# Side-chain swaps in a nanobody against a DUF1491 family protein

The target was a DUF1491 family protein from uncultured Roseobacter sp.

Target sequence: MARLTARFWIDAYLARLRTQDIPAFIVTHGDDTAGSVLVKVNQLDGQATVYQRSYNLLDDKQSWAILEQGDEVQVDASIARQRGFDPDIWVVEVEDRQGRHLLDQPGMA

Starting nanobody, numbered sequentially along the chain: QVQLQESGGGLVQAGGSLRLSCAASGSTSSIESMGWYRQAPGKEREFVAAINRNGNPDYADSVKGRFTISRDNAKNTVYLQMNSLKPEDTAVYYCAVLVLDKDMMQYWGQGTQVTVSS

The two are predicted to dock like this:
């Protein structure tokens, strides 16, 4: 799969969430060309999970991995630390009671 | 399967205006986002502006307030109105589209030169 610019990846992800009626929005606007992306999944019950891309040097593949999971306050603190370290980072918030995020679908890594 | 044709580039004096157009043809039914990137000599290609299927635009900070992006979904065409042009806007401007169906594919145009003289 051809690599998307960061902006167009965000557009694609939001569009796919819309087809499943999963509300999502951009919390932090990052660099449009190459900014990294954090995805926060808010289960609307005080629990959340934030995902980041993880690169595996052994097989040269990217995947989405949990950066932090637990109480939303704890997850938000983890996101804030990442934003402080990387000012170009995107944060997308996804709201779903069952924790759906679609990041495991083909082409999303 | 999508072909992009840019037009509207050229030479203009600082403070002037240009309007870029990019028409998409081919398998256009799944176009989600359309936009513009630019590349100045010796620099990396950088984002300028994009607009999604719903008409929601986004702009690089360096062009906000001066450039306006719009699209005509019936014609599969994206426009970039460039006002108050500065010499640092000199670059090759590339149209880009995101096609979203089973796959996510980004297509690029051949580029159109914009030159802003002082």
């Amino acid at each position: 799969m051809a690599r998307l610019t960061a902006r167009f990846w965000i557009d694609a992800y939001l569009a796919r969430l819309r087809t499943q009626d999963i509300p999502a929005f951009i919390v932090t606007h990052g660099d449009d060309t190459a900014g990294s992306v954090l995805v926060k999944v808010n289960q609307l019950d005080g629990q959340a999970t934030v995902y980041q891309r993880s690169y595996n040097l052994l097989d040269d593949k990217q995947s989405w991995a949990i950066l932090e999971q637990g109480d939303e306050v704890q997850v938000d603190a983890s996101i804030a630390r990442q934003r402080g370290f990387d000012p170009d980072i995107w944060v997308v918030e996804v709201e779903d009671r069952q924790g759906r995020h679609l990041l495991d679908q083909p082409g999303m890594a | 399967q999508v072909q992009l044709q840019e037009s509207g580039g050229g030479l203009v004096q600082a403070g002037g205006s240009l309007r870029l157009s990019c028409a998409a043809s081919g398998s256009t039914s799944s176009i989600e986002s359309m936009g513009w990137y630019r590349q100045a000599p010796g620099k990396e290609r950088e984002f300028v502006a994009a607009i999604n299927r719903n008409g929601n635009p986004d702009y690089a900070d360096s062009v906000k307030g001066r450039f306006t992006i719009s699209r005509d979904n019936a014609k599969n065409t994206v426009y970039l109105q460039m006002n108050s042009l500065k010499p640092e806007d000199t670059a090759v401007y590339y149209c880009a589209v995101l096609v979203l169906d089973k796959d996510m594919m980004q297509y690029w145009g051949q580029g159109t030169q914009v030159t802003v003289s002082s």

Every structure and binding effect described here was computed, not measured.

## L98V

In the nanobody's CDR3, L98 lay against the target's L4, F8, D11 and A12. With valine there, computed binding went down, and the starting nanobody remained the parent sequence. V98 reached only F8. The nanobody's Y37 and A50 gained contact with F8, but its F47 lost a backbone hydrogen bond to target T33. Valine, one carbon shorter, probably covered too little of this largely nonpolar patch.

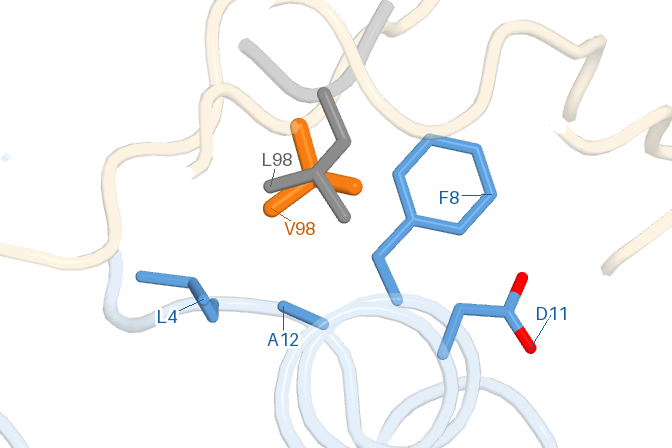
The L98V swap beside target L4, F8, D11 and A12, with the old side chain gray, the new one orange and target residues blue. Here and below, any dashes link polar atoms that lie close in one sampled model; some don't hold up in repeat predictions, and the text doesn't count them.

## D58T and L100F

D58 in CDR2 formed a salt bridge with target R7 and a hydrogen bond with H29, while L100 in CDR3 rested on target A12 and R16. The design carrying both swaps was far less likely to bind, by the model, and was dropped. It could not be placed reliably on the target. Losing the charge pair or forcing in a bulky ring could each have been responsible.

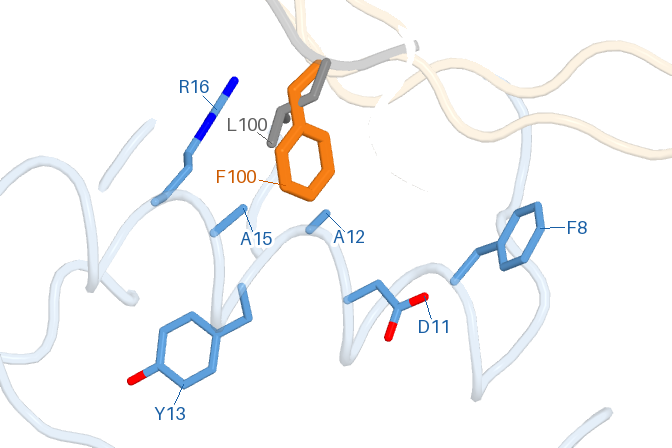
L100F overlaid on the parent's pose, with target F8, D11, A12, Y13, A15 and R16.

## S33V and N54D

S33 in CDR1 touched target F8 and hydrogen-bonded to D11, and N54 in CDR2 only grazed target R18. Together the swaps were expected to help, and this design became the parent sequence.

V33 gave up the hydrogen bond but lay against F8, D11 and A12, while D54 formed a salt bridge with R18. The nanobody also shifted: its framework residues Y37 and F47 met F8, and its E32 lost a salt bridge to R18. Better nonpolar cover around F8 and the new charge pair were both plausible contributors, though neither swap was tested alone.

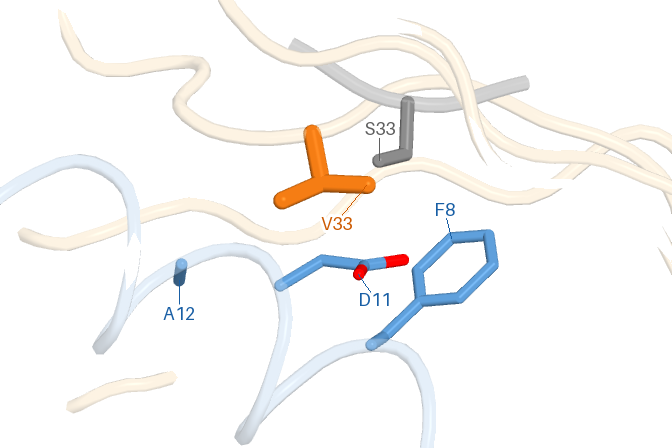
S33V with target F8, D11 and A12.

## N52E

N52 in CDR2 sat against D11 and A15 of the target helix. Glutamate left computed binding about level, so the parent sequence was kept. E52 formed a salt bridge with target R18 but also brought its negative charge close to D11. The attraction and repulsion may have cancelled.

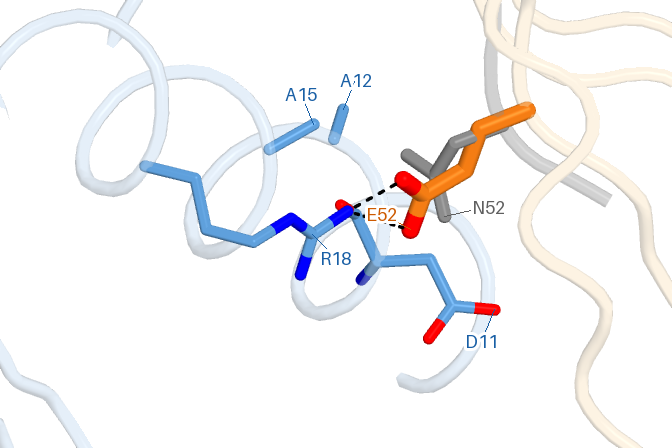
N52E among target D11, A12, A15 and R18.

## Y59R

The CDR2 residue Y59 hydrogen-bonded to target R7 through its backbone. The arginine design performed much like the parent sequence in silico and was not adopted. R59 made the same bond, which fitted an interaction that asked little of the side chain.

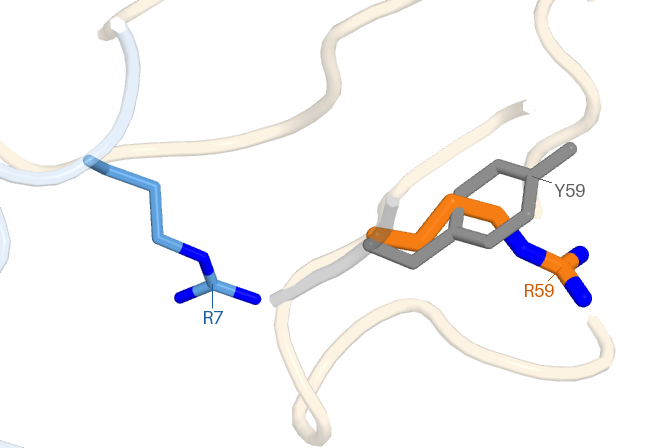
Y59R next to target R7.

## N56Q

N56, also in CDR2, leaned on target R18. Lengthening it to glutamine was expected neither to help nor to hurt, and asparagine stayed. Q56 touched the same arginine, so the extra methylene apparently offered nothing new.

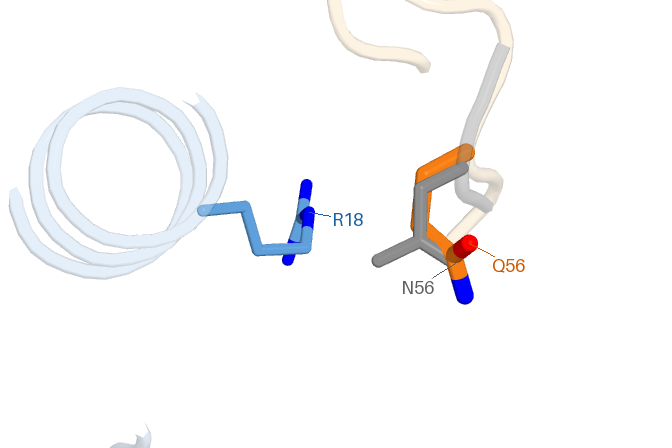
N56Q next to target R18.

## V33R and D103F

The nanobody's V33 covered target F8, D11 and A12, whereas D103 in CDR3 only brushed target G107. Computed binding fell sharply with these swaps, and both were discarded. The model found no dependable arrangement for the complex. A long, charged arginine may have been hard to fit where valine had nestled against F8, but an effect of the phenylalanine could not be excluded.

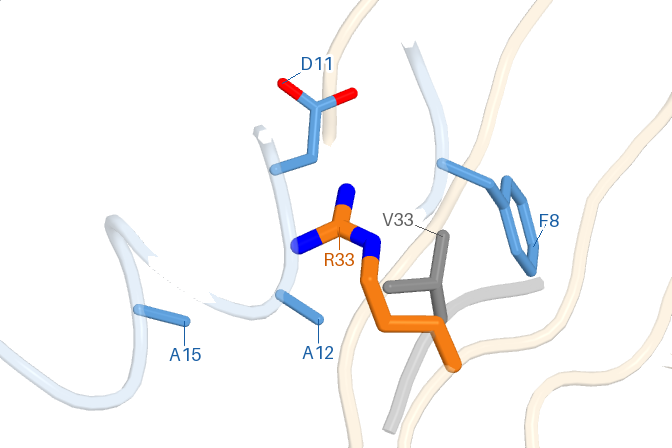
V33R with target F8, D11, A12 and A15.

## Y59S

This design replaced the nanobody's Y59, whose link to target R7 ran through the backbone, with a small serine. Predicted binding hardly moved, and the parent sequence stood. S59 preserved the bond. With tyrosine, arginine and serine behaving alike, the side chain here seemed to matter little.

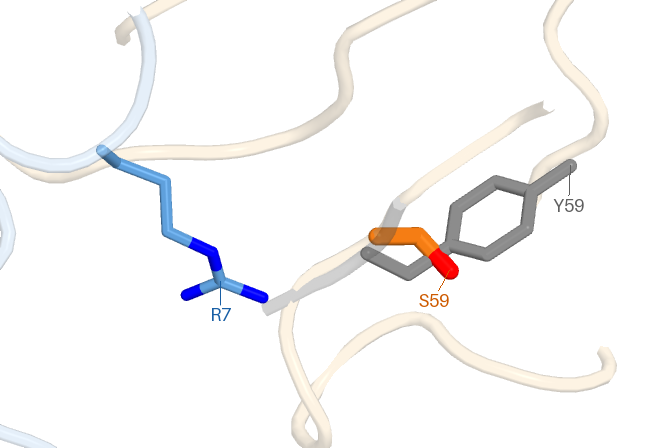
Y59S next to target R7.

## E32L and N52R

In this parent sequence, E32 of CDR1 made only glancing contact with target A12, and N52 lay against target D11 and A15. The double swap underperformed in silico and was set aside.

L32 settled against A12, and R52 formed a salt bridge with D11 while still touching A15. The nanobody's L100 lost contact with target R16, but otherwise the contacts did little to explain the decline. Removing an acid and adding a base may have been unfavorable near the target's R16 and R18.

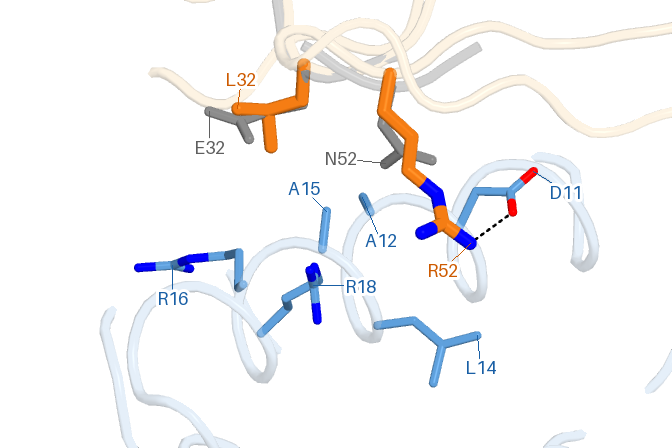
N52R and E32L with target D11, A12, L14, A15, R16 and R18.

## D54I

The nanobody's D54 was paired with target R18 in a salt bridge. With isoleucine in its place, the design was expected to be a stronger binder, and it took over as the parent sequence.

I54 lay against both A15 and R18. The gain came even though the nanobody's R53 now sat near the like-charged target R16, and its L100 and M104 lost contact with target R16 and W9, respectively. An exposed salt bridge often yields little, because both partners must shed water. Covering alanine and the hydrocarbon stem of arginine was probably worth more.

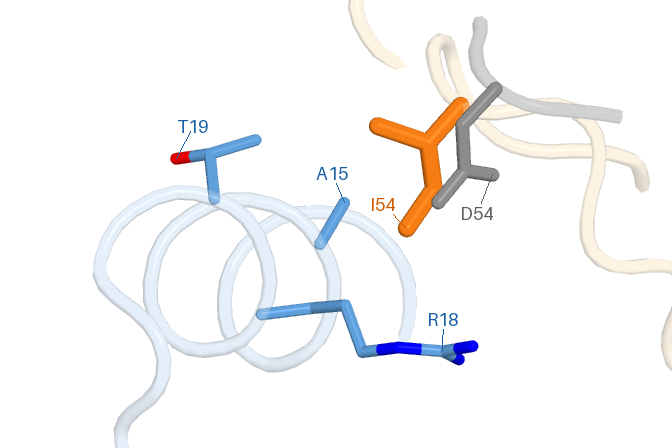
D54I with target A15, R18 and T19.

## Q106N

Q106 in CDR3 touched target R3, L4, T5 and F8, and hydrogen-bonded to both the backbone and side chain of T5. Shortening it to asparagine was expected to hurt badly, so glutamine was retained.

N106 kept both hydrogen bonds but no longer fitted closely against T5 or reached F8. The nanobody's Y37 also lost its own hydrogen bond to T5. The amide alone was apparently insufficient, and glutamine's length seemed necessary to seat this part of the interface.

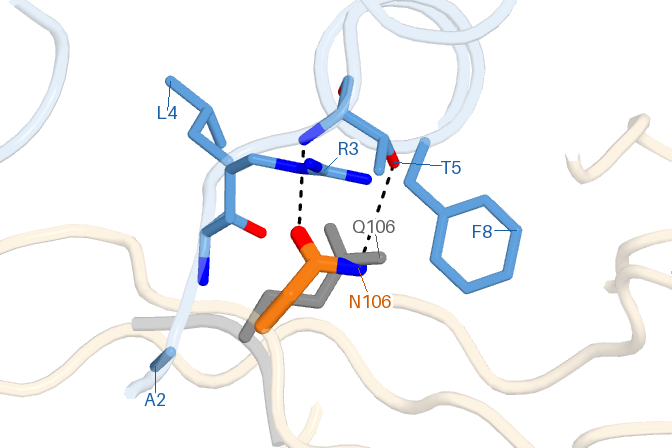
Q106N with target A2, R3, L4, T5 and F8.

## D58I and V97L

D58 formed a salt bridge with target R7 while lying against the like-charged D11, and V97 in CDR3 had only marginal contact with target F8. This design underperformed the parent sequence by a wide margin in silico and was abandoned. No trustworthy binding mode emerged. As with D58T, the partner for R7 had been removed, which suggested that the acid mattered, although a second swap again clouded the inference.

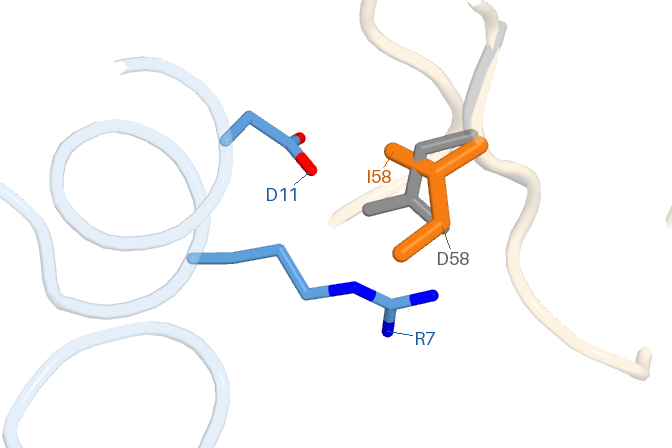
D58I overlaid on the parent's pose, with target R7 and D11.

## V33N and A50K

V33 contacted target F8, D11 and A12, and the small A50 in CDR2 also sat against F8. The design with asparagine and lysine was expected to be a much weaker binder and was not carried forward.

N33 hydrogen-bonded to D11 but left A12. K50 formed a salt bridge with D11, crowding in beside F8 and the positively charged R7. Elsewhere, the nanobody's F47 lost F8, its E32 lost a salt bridge to target R16, and its Y37 lost a hydrogen bond to the backbone of target D32. The new polar bonds probably could not repay the cost of placing polar groups around an aromatic ring and a cation beside R7.

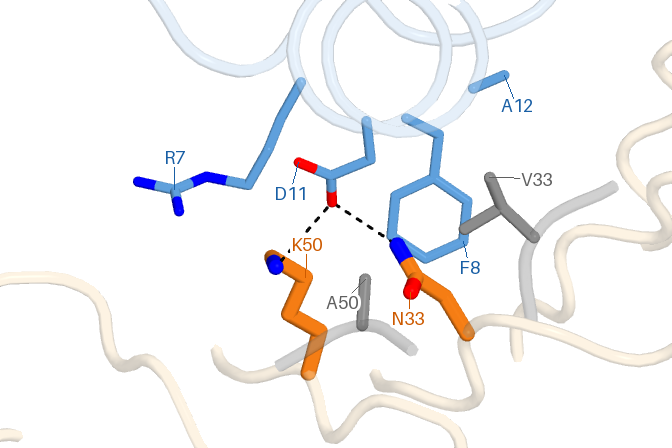
A50K and V33N with target R7, F8, D11 and A12.

## L98I

The nanobody's L98 now rested on target L4 and F8. Its isomer isoleucine made the design less likely to bind, by the model, and leucine stayed. I98 touched the same two residues, while the nanobody's N52 lost a hydrogen bond to the backbone of target D11. Both isoleucine and valine branch next to the backbone, so the two declines suggested that leucine's shape mattered as well as its size.

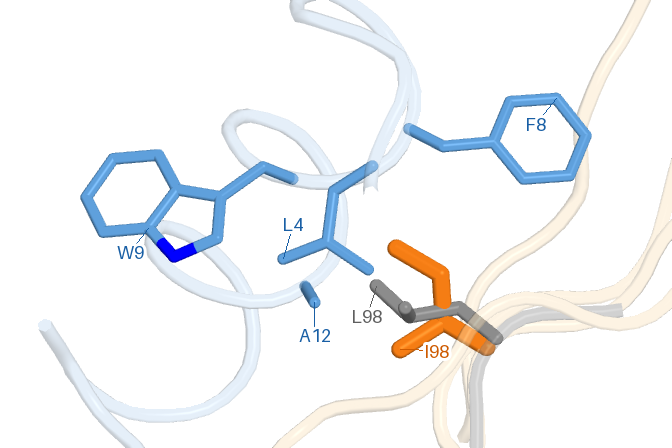
L98I with target L4, F8, W9 and A12.

## Y107F

Y107 in CDR3 had no consistent contact with the target. Removing its hydroxyl made no appreciable difference to computed binding, and the parent sequence was unchanged. F107 merely skimmed target A2, consistent with a position at the fringe of the interface.

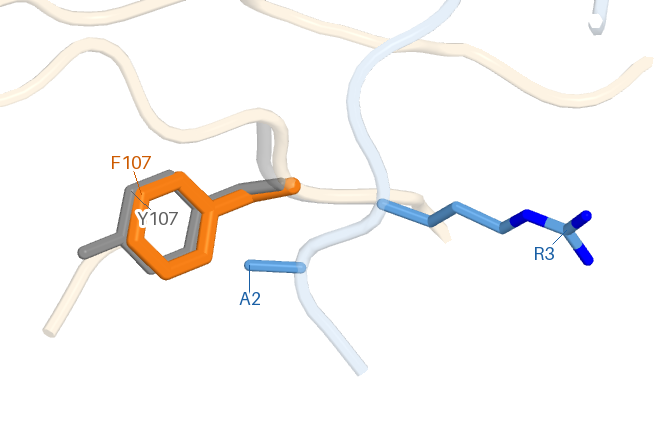
Y107F near target A2 and R3.

## G35I and D103H

G35 in CDR1 lay just within reach of target F8, and the nanobody's D103 just within reach of target G107. Computed binding dropped steeply, and neither swap was kept. The complex was too uncertain for its contacts to be read. Isoleucine may have taken space that F8 needed. Alternatively, the aspartate may have mattered, since D103F had also been part of a design with a large predicted loss.

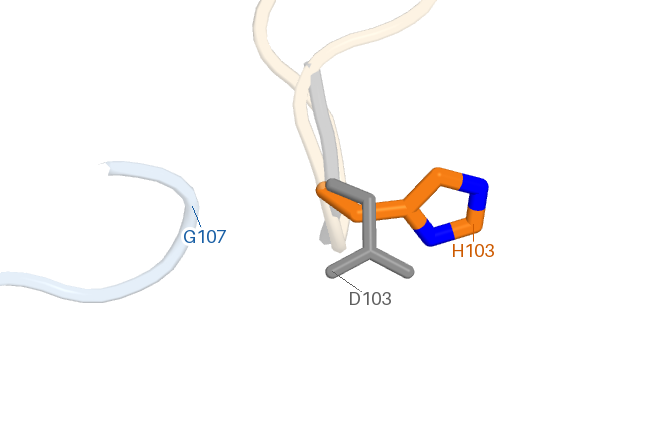
D103H overlaid on the parent's pose, with target G107.

## E32K and N52K

The nanobody's E32 formed a salt bridge with target R16, while its N52 touched target A15 and hydrogen-bonded to the backbone of D11. The two lysines were expected to hurt severely, and the parent sequence was retained. The model could not settle on a bound position. Added positive charge facing R16 and R18 was a likely cause, in line with the milder decline after E32L and N52R.

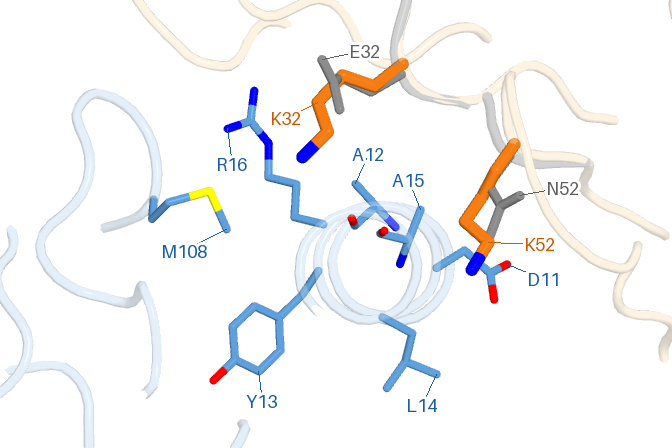
N52K and E32K overlaid on the parent's pose, with target D11, A12, Y13, L14, A15, R16 and M108.

## The resulting nanobody

The best design carried S33V and N54I, the latter reached by way of aspartate. It far outperformed the starting nanobody in silico, and its interface was predicted with confidence.

Final sequence: QVQLQESGGGLVQAGGSLRLSCAASGSTSSIEVMGWYRQAPGKEREFVAAINRIGNPDYADSVKGRFTISRDNAKNTVYLQMNSLKPEDTAVYYCAVLVLDKDMMQYWGQGTQVTVSS

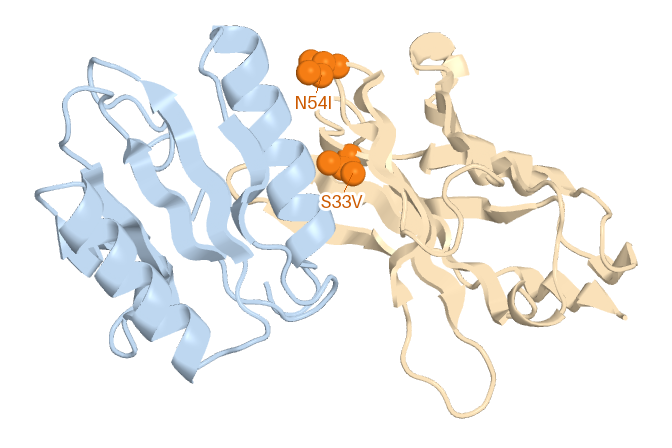
The whole final complex, with the target pale blue, the nanobody pale orange and the side chains that differ from the start as orange spheres.

## What the target wanted from a binder

The predictions favored a close, mostly nonpolar fit around target F8, supplied by the nanobody's V33, Y37, F47, A50, A96 and L98. Single swaps supported leucine at 98 over either β-branched alternative, and glutamine at 106 for its reach to target T5 and F8. At nanobody position 54, isoleucine against target A15 and R18 was preferred to a salt bridge.

Paired swaps gave less certain support for keeping the nanobody's acids: E32 opposite target R16, D58 opposite target R7, and perhaps D103. They also argued against polar or bulky replacements at 33, 35 and 50, and against positive charge at 32 and 52. Positions 56, 59 and 107 tolerated the swaps tried. Overall, the model favored well-fitted side chains with no added positive charge near the target's arginines, and a new salt bridge alone was no assurance of stronger predicted binding.